Reading an Interface on an SRPBCC Family Protein, Edit by Edit

A proline at the turn of a loop is the landmark of this site. It belongs to the target, an SRPBCC family protein from Actinomycetes. Next to it the target offers a phenylalanine on a strand, and beyond that a long helix rich in positively charged side chains. The binder is a small helical protein that lays two of its helices over this surface. Every structure and every outcome described here comes from computation; none of it has been measured in the laboratory.

Target sequence: MPRNEFGCELTVSAPPARAWATLTDVPVLVSWISVLEQAEELAHLERYTAVLLDRLGPFKLRADLAITLSDVRIEEHVTVHAEGEDRQVGSRLVVDATLDLEPTDDGWTTVRVAGVYEVSGKVAAMGGGTINRKAEKIIAEFFSNAGKVLGAA
Starting binder sequence: NKKEMVKKVEKIFEKFLEKNPEFKKKLSKKGLTNDDKLEIQEEYMDKIIEFIEKETGRKLTDEELIALVKVFDKEFEENQQ

Backbone model:
């Protein structure tokens, strides 16, 4: 099954405290991604849910996402695990990512996101190209909005 | 019987091509990227599904939908040589 790495580095015109507060406000981050809805905080900096609603080829997908944050170091690092399943189509998504914040000499913040995603089940049989392009668009949408909100340097 | 299902989907897809010259023309252009393929697929996928369901009188199974995507991909690849 395909495993796909992703990552981005962006220096933002915000100090680490503001970048952290924005980038760990999961319900706000979900609003940056058009295929995600209904974000809910179940436990602060620990557990969240959201709903993925999208179309992939001929399939209309709905996955209830469970999002877990761990290894939290305030204003420095968090590990993110997200998983969900569309039981009607028989497809599963797993994402593992890290967020790292590093202060710059100018008082701003370098934001580093790195991770992997895996898609399995029936939709994976359509081939990795369709899934990868969808993922690339979602990742680009996220970072575009992060730059707008935090001020890309 | 997976081979029989794929052949059935393939035959109906060919019929759709013959009845939809604008689609056939778009899919036959040279130099198309994978992004172009996915845009064409997104534009026509519902129409193709509706055509097949009308021809067969029933809804397509998930396996038939996957077969349709593979038949679409094969046609695209053959057109690009």
């Amino acid at each position: 099954m395909p495993r796909n790495e992703f990552g981005c580095e962006l220096t933002v015109s915000a100090p680490p405290a503001r970048a952290w507060a924005t980038l760990t406000d999961v319900p706000v981050l979900v609003s940056w991604i058009s295929v995600l809805e209904q974000a809910e905080e179940l436990a602060h900096l620990e557990r969240y849910t959201a709903v993925l609603l999208d179309r992939l080829g001929p399939f209309k997908l709905r996955a209830d996402l469970a999002i877990t944050l761990s290894d939290v170091r305030i204003e420095e690092h968090v590990t993110v695990h997200a998983e969900g399943e569309d039981r009607q189509v028989g497809s599963r998504l797993v994402v593992d990512a890290t967020l790292d914040l590093e202060p710059t000499d100018d008082g701003w913040t370098t934001v580093r996101v790195a991770g992997v995603y895996e898609v399995s089940g029936k939709v994976a049989a359509m081939g990795g190209g369709t899934i990868n392009r969808k993922a690339e668009k979602i990742i680009a949408e996220f970072f575009s909005n992060a730059g707008k909100v935090l001020g890309a340097a | 019987n997976k081979k029989e299902m794929v052949k059935k989907v393939e035959k109906i897809f060919e019929k759709f091509l013959e009845k939809n010259p604008e689609f056939k023309k778009k899919l036959s252009k040279k130099g198309l990227t994978n992004d172009d393929k996915l845009e064409i697929q997104e534009e026509y996928m519902d129409k193709i599904i509706e055509f097949i369901e009308k021809e067969t009188g029933r809804k397509l199974t998930d396996e038939e939908l996957i077969a349709l995507v593979k038949v679409f991909d094969k046609e695209f690849e053959e057109n690009q040589q």

On the target, the proline is P58, with G57 beside it, the strand residues D54, R55, F59 and K60 around it, and the helix running from K122 to K137. On the binder, helix 3 supplies N34, D35, L38, M45, D46 and I49, while helix 4 supplies D62, L65, I66 and V69. The starting model has an oily center, where M45, I49, L65 and V69 meet P58, and charged pairs around it: D35 with R133, D46 with R55, D62 with K122. Each step below tries two edits together on the working design, which changes only when the pair is predicted to do better. Before reading each verdict, try to guess it.

1. K54->E and V69->I. Annotation for this pair: predicted affinity-reducing, by a plain margin, so the working design stays as it was. K54, on helix 3, has no steady contact with the target. V69, on helix 4, rests against the target's P58 and M126. With the edits in place the model no longer settles on a trustworthy arrangement, so the new contacts cannot be read. Isoleucine is slightly larger than valine, and one possible reason is that the space beside P58 is already filled.

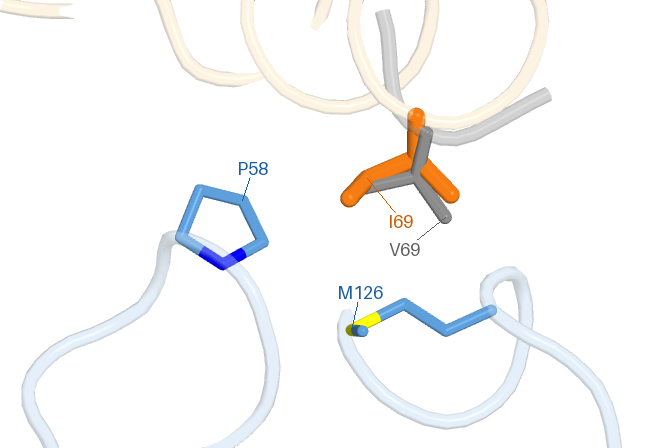
V69->I on the binder, with the old side chain in gray, the new one in orange, and the target's P58 and M126 in blue. Only one of the repeated predictions is pictured each time, with dashes for its possible hydrogen bonds; the text goes by what most predictions agree on, which may be fewer bonds.

2. I49->Y and L65->I. What is modeled here is a double edit in the oily center, and it appears to impair binding to the target; the working design is kept. I49 sits on helix 3 against P58, and L65 on helix 4 touches both P58 and F59. Neither replacement can be placed with confidence. Tyrosine is bulkier than isoleucine and carries a polar group, which may suit this snug, oily spot poorly, though L65->I could share the blame.

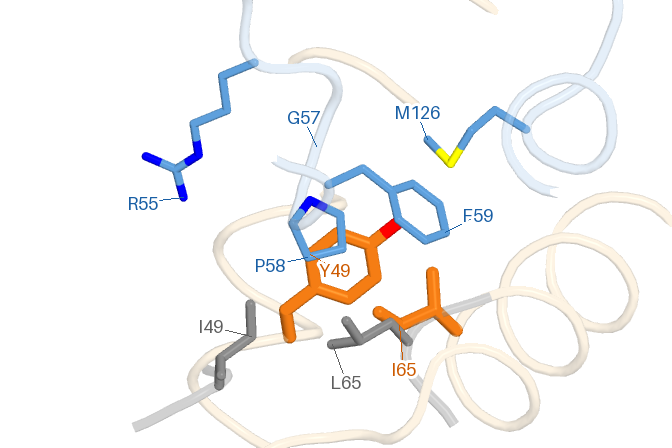
I49->Y and L65->I, shown near the target's R55, G57, P58, F59 and M126.

3. L38->F and D46->E. Relative to the working design, this pair is not predicted to alter the association with the target, so it is not carried forward. On helix 3, F38 covers T130 and R133 of the target just as L38 did, and E46 keeps the salt bridge to R55 that D46 made. I66 also picks up a contact with A125. The likely reason for the even result is that both edits preserve character: oily for oily, negative for negative.

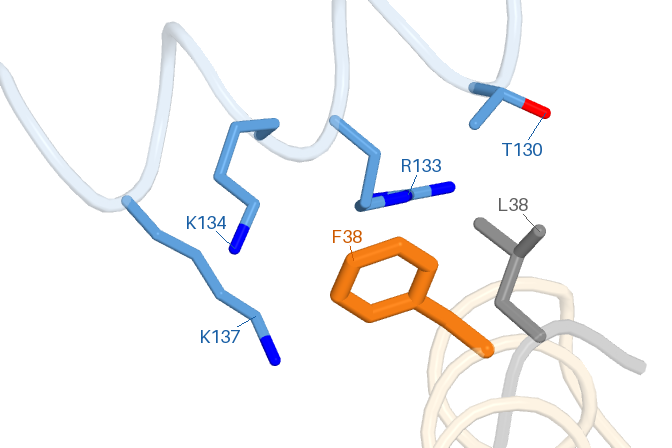
L38->F on the binder, beside the target's T130, R133, K134 and K137.

4. V6->I and V69->I. Provided both edits are present, the binder's hold on the target is expected to loosen, and the working design stands. V6 lies on helix 1, with no steady contact to the target. V69 is the helix 4 residue set against P58 and M126, and again no reliable placement emerges for its replacement. The isoleucine has now appeared in two losing pairs with different partners, which is consistent with a tight fit at position 69 but does not isolate it.

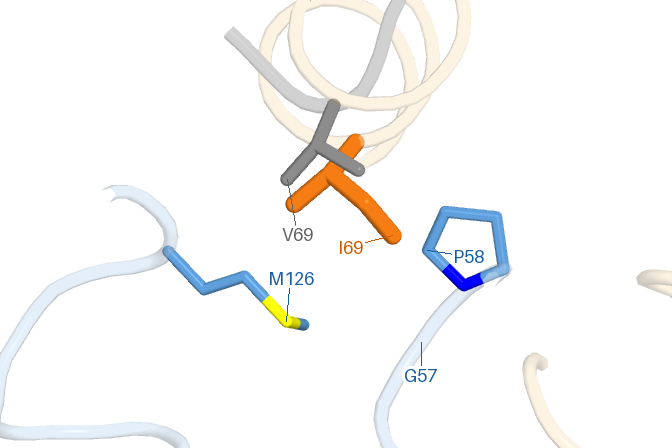
V69->I on the binder, drawn with the target's G57, P58 and M126.

5. D46->Y and E63->L. Annotation for this pair: predicted affinity-reducing, plainly so, and the working design does not change. D46, on helix 3, forms a salt bridge with the target's R55; E63, on helix 4, has no steady partner there. The edited complex has no dependable pose. Tyrosine carries no negative charge to offer R55, a probable part of the loss, although the effect of E63->L cannot be separated from it.

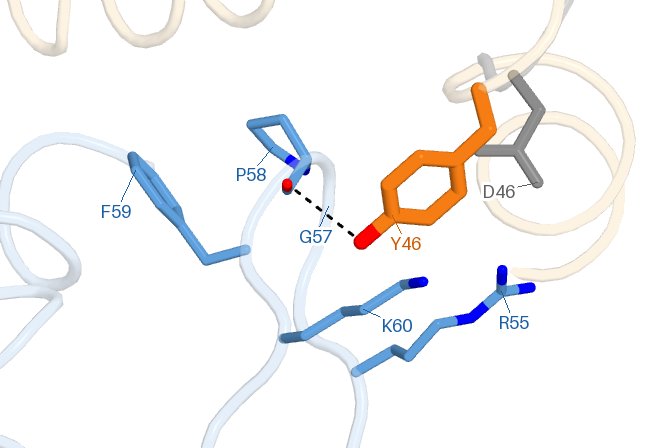
D46->Y on the binder, near the target's R55, G57, P58, F59 and K60.

6. D46->Y and D62->G. What is modeled here removes two acidic side chains at once, and it appears to impair binding to the target; neither edit is kept. D46 pairs with R55, while D62, on helix 4, pairs with K122 and also lies against F59. The model gives no firm position for either new residue. Both replacements lack the negative charge that answered a positive one on the target, which probably matters, but the step cannot say which absence costs more.

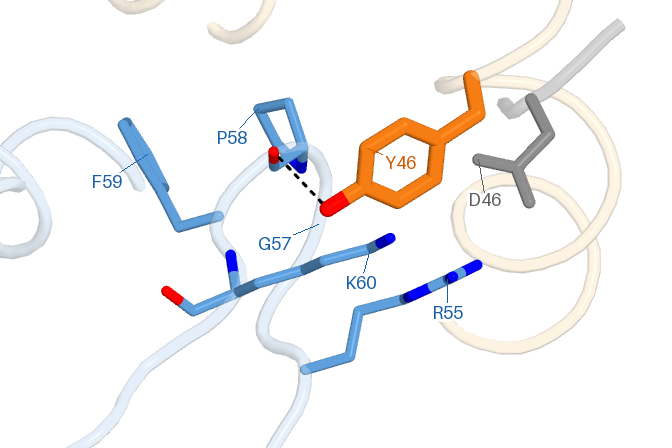
D46->Y on the binder, with the target's R55, G57, P58, F59 and K60.

7. L38->P and D46->N. Relative to the working design, this pair is predicted to weaken the association with the target, and it is set aside. L38 covers T130 and R133 from the middle of helix 3, and D46 holds R55 through its charge. After the edits the pose is too uncertain to interpret. Proline tends to disrupt a helix when placed inside one, which may be what happens here; asparagine, being neutral, also gives up the charge at position 46.

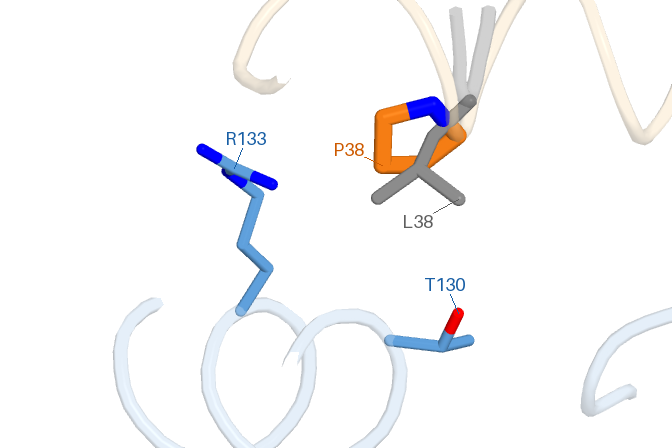
L38->P on the binder, laid onto the earlier design's pose, beside the target's T130 and R133.

8. L65->E and K70->R. Provided both edits are present, the binder's hold on the target is expected to stay about the same, so the working design is retained. E65 still lies against P58 and F59 and adds a salt bridge to K122. K70 had only a slight touch on A125, and R70 has no steady contact. Elsewhere, Q41 reaches G57 and I66 reaches A125, but D62 and I66 both leave F59. The new charge pair may roughly offset the lost contacts with F59.

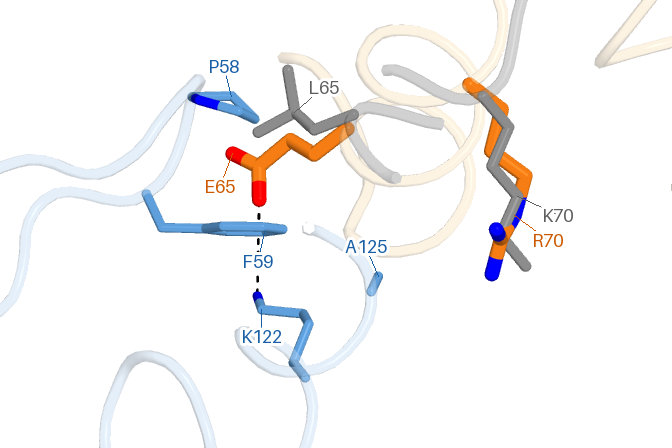
L65->E and K70->R, shown with the target's P58, F59, K122 and A125.

9. I12->L and D35->S. Annotation for this pair: predicted affinity-enhancing, by a large margin, and both edits are carried into the working design. I12, on helix 1, touches nothing on the target before or after. D35, on helix 3, had a salt bridge with R133, and S35 has no steady contact at all. In exchange, N34 gains a hydrogen bond to E136, and K37 lies against R133 despite their matching charges. Losing a salt bridge hardly predicts a gain this large, so the contacts leave much of it unexplained, and the two edits cannot be told apart.

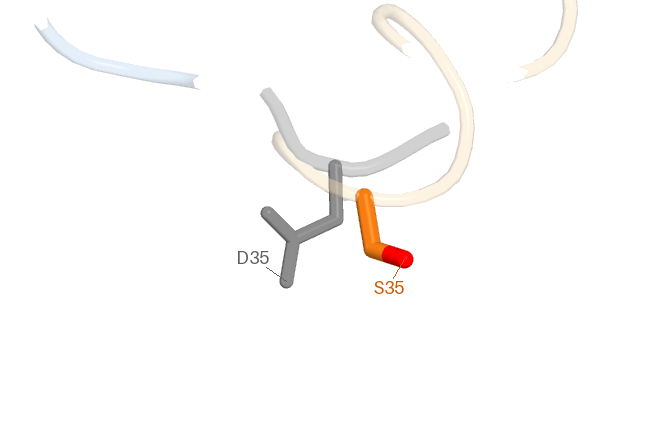
D35->S, with the old binder laid onto the new pose; no target residue is close enough to be drawn.

10. D73->G and F76->V. What is modeled here is a pair of cuts near the end of helix 4, and it appears to impair binding to the target severely; the working design is unchanged. D73 makes a salt bridge with R133, and F76 only brushes the same arginine. G73 and V76 have no steady contact. E77 does form a salt bridge with R133, but M45 loses G57. Glycine has no charge to offer R133, a likely contributor, and E77 does not seem to make up for it.

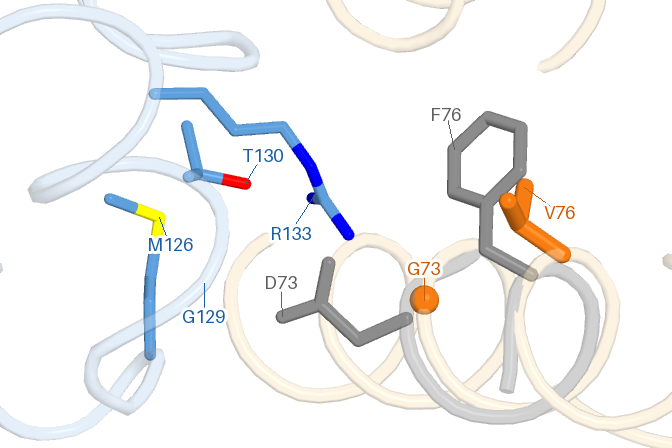
D73->G and F76->V, near the target's M126, G129, T130 and R133.

11. I49->W and D62->M. Relative to the working design, this pair is predicted to weaken the association with the target by a wide margin, and it is dropped. I49 now makes only light contact with P58, while D62 pairs with K122 and lies along F59. The model finds no reliable pose for the edited binder. Methionine cannot replace the charge that D62 offers K122, and that may be one cause; the large tryptophan could be another.

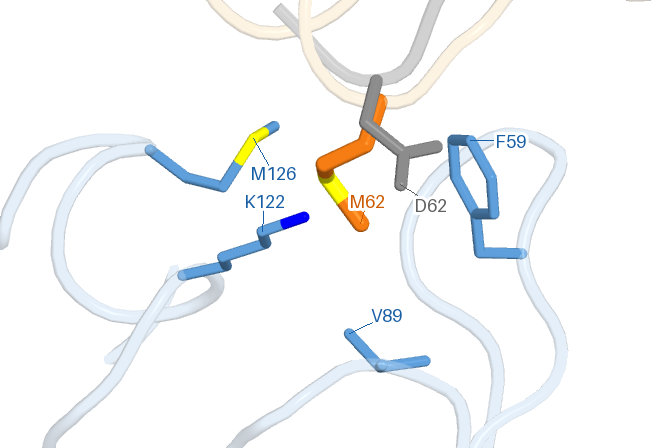
D62->M on the binder, with the target's F59, V89, K122 and M126.

12. D62->E and V69->W. Provided both edits are present, the binder's hold on the target is expected to loosen greatly, so the working design stays. E62 keeps the salt bridge to K122 and the contact with F59. W69 spreads over L56, G57, P58, F59, M126 and G127, far more than V69 covered, and D46 gains a salt bridge to K60. But N34 loses its hydrogen bond to E136, K37 leaves R133, and L38 leaves K134. The bulky ring may gain its contacts at the expense of helix 3.

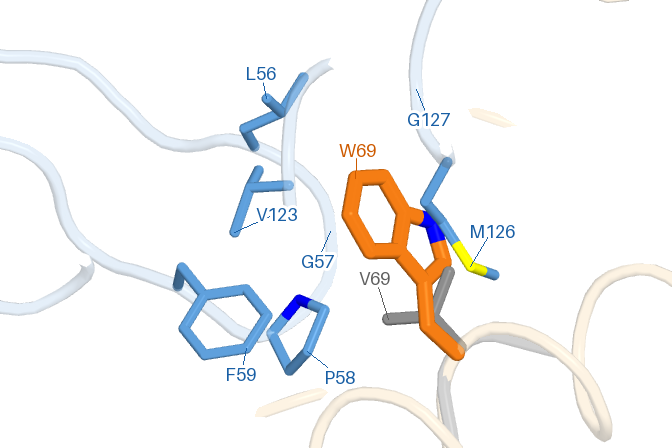
V69->W, with the old binder laid onto the new pose, near the target's L56, G57, P58, F59, V123, M126 and G127.

13. N34->E and L38->M. Annotation for this pair: predicted affinity-reducing, and strongly so; neither edit is carried forward. N34, on helix 3, contacts R133 and hydrogen-bonds to E136, whereas E34 merely grazes R133. L38 rests on K134 and K137, and M38 shifts to R133. K37 also leaves R133, and Q41 loses a hydrogen bond to T130. A glutamate facing the target's E136 sets like charges near each other, a plausible reason for the lost contact.

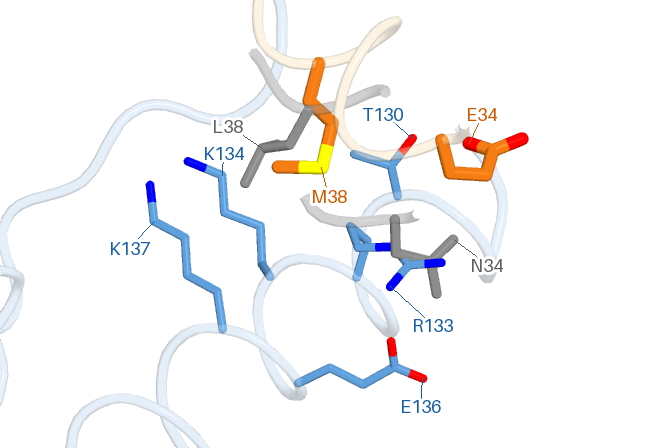
N34->E and L38->M, beside the target's T130, R133, K134, E136 and K137.

14. N34->F and L38->F. What is modeled here puts two aromatic rings on helix 3, and it appears to impair binding to the target severely; the working design is kept. N34 holds E136 by a hydrogen bond, and L38 lies over K134 and K137. No trustworthy pose follows the edits. Phenylalanine's side chain cannot make N34's hydrogen bond, which probably hurts. L38->F was neutral in an earlier pair, but the working design and the partner edit were both different then.

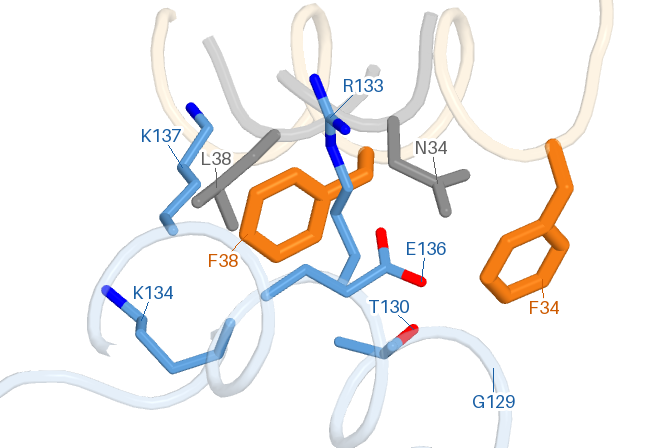
N34->F and L38->F, with the target's G129, T130, R133, K134, E136 and K137.

15. K37->A and V69->N. Relative to the working design, this pair is predicted to strengthen the association with the target, by a plain margin, and both edits are carried forward. A37 still touches R133, without the like charge that K37 brought. N69 keeps V69's contacts with P58 and M126 and adds a hydrogen bond to T130. Q41 reaches G57, and D73 hydrogen-bonds to the backbone of T130, though E42 now sits near the like-charged D54. Less repulsion and an added polar contact both fit the gain; their shares are unknown.

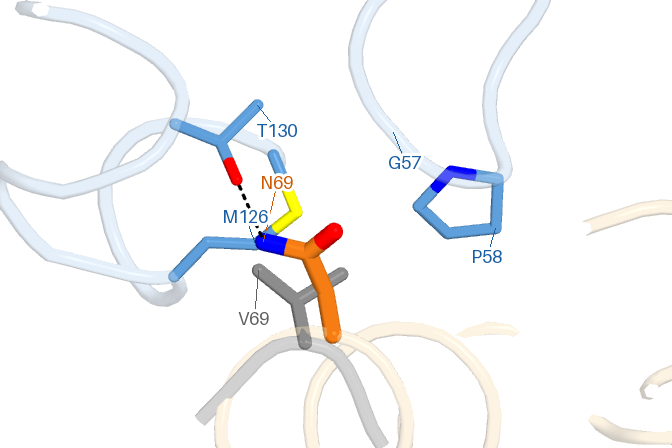
V69->N on the binder, near the target's G57, P58, M126 and T130.

16. M45->R and I66->V. Provided both edits are present, the binder's hold on the target is expected to loosen, and the working design remains. M45, on helix 3, touches R55, G57 and P58; R45 keeps only R55, whose charge matches its own. On helix 4, V66 keeps F59, A125 and M126 but loses K122. Q41 also leaves G57, and F76 leaves R133, while E42 moves away from D54. Placing one arginine against another is the likeliest fault, though the smaller V66 may add to it.

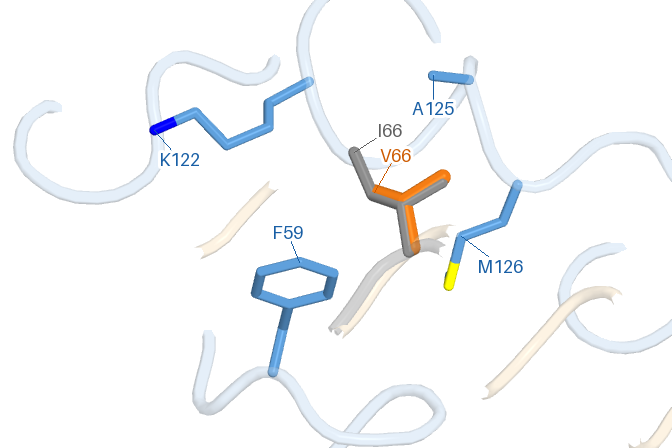
I66->V on the binder, with the target's F59, K122, A125 and M126.

17. L65->V and I66->M. Annotation for this pair: predicted affinity-reducing, by a large margin, so neither edit is kept. V65 holds on to F59 but loses P58, while M66 touches the same four residues as I66: F59, K122, A125 and M126. N69 gains L56 and a hydrogen bond to the backbone of M126, and K70 gains G127. Against that, Q41 leaves G57, M45 leaves P58, and E42 loses a salt bridge to K134. Valine is smaller than leucine, which may explain the weaker grip on P58.

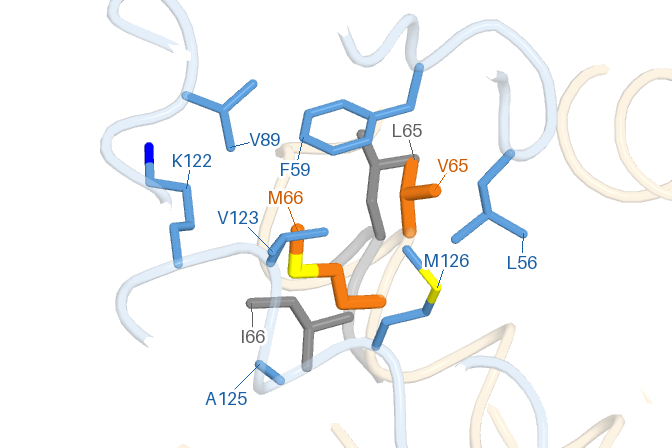
L65->V and I66->M, near the target's L56, F59, V89, K122, V123, A125 and M126.

18. L38->M and N69->E. What is modeled here appears to impair binding to the target severely, and the working design stands. Yet the edited positions look well placed: M38 touches R133, K134 and K137 as L38 did, and E69 keeps P58, M126 and the hydrogen bond to T130. The visible losses lie elsewhere, where Q41 gives up both G57 and its hydrogen bond to T130, and D73 leaves G129. These contacts do not account for so large a drop.

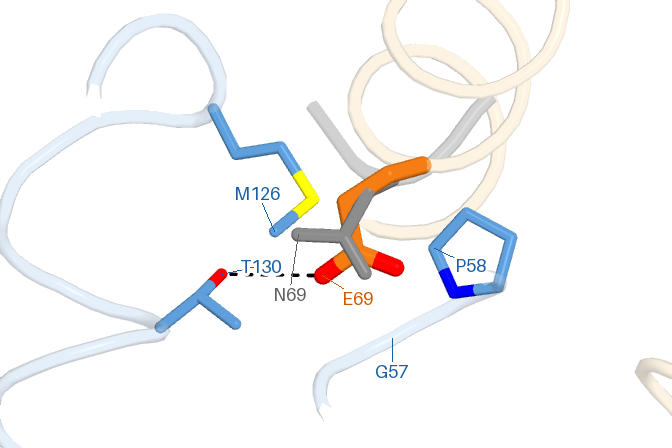
N69->E on the binder, with the target's G57, P58, M126 and T130.

The best design is therefore the one reached at step 15, which differs from the start by I12->L, D35->S, K37->A and V69->N. It is predicted to bind far better than the starting design, and its modeled interface is a confident one.

Final binder sequence: NKKEMVKKVEKLFEKFLEKNPEFKKKLSKKGLTNSDALEIQEEYMDKIIEFIEKETGRKLTDEELIALNKVFDKEFEENQQ

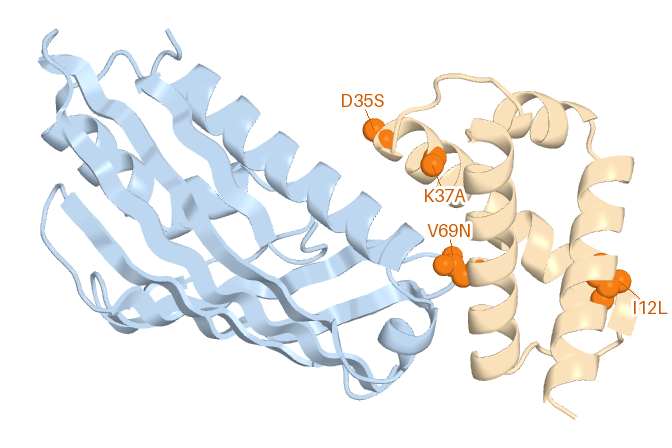
The whole final complex, with the target in pale blue, the binder in pale orange, and the side chains that differ from the start as orange spheres.

What does this target want from a binder? Around P58 and F59, the predictions favor a compact oily group: M45, I49, L65 and I66. Tyrosine or tryptophan at 49, arginine at 45, and valine at 65 all appeared in losing pairs. Glutamate at 65 was tolerated in the starting background, so that position is not strictly oily.

Around this center, the target's positive charges favor acidic partners. D46 faces R55, and glutamate there was neutral while tyrosine and asparagine came with losses. D62 faces K122, and D73 faces R133; replacements at both came only in losing pairs. Even D62->E, which kept its salt bridge, lost alongside a tryptophan. But more acid is not always better: the first gain came with the loss of D35's salt bridge, for reasons the contacts do not settle.

Along the target's helix, N34 suits E136 as a neutral hydrogen-bonding residue, and leucine at 38 remains the safest choice, since proline and methionine appeared only in losing pairs and phenylalanine gave mixed results. At 37, a small neutral side chain is favored near R133. At 69, asparagine is favored, while isoleucine, tryptophan and glutamate all came with losses.

Because edits were made in pairs, most of these lessons are leanings rather than proofs. The broad advice the predictions favor is to keep the center oily and snug, answer positive charges with negative ones, avoid setting like charges together, and judge a new contact by what the rest of the interface gives up for it.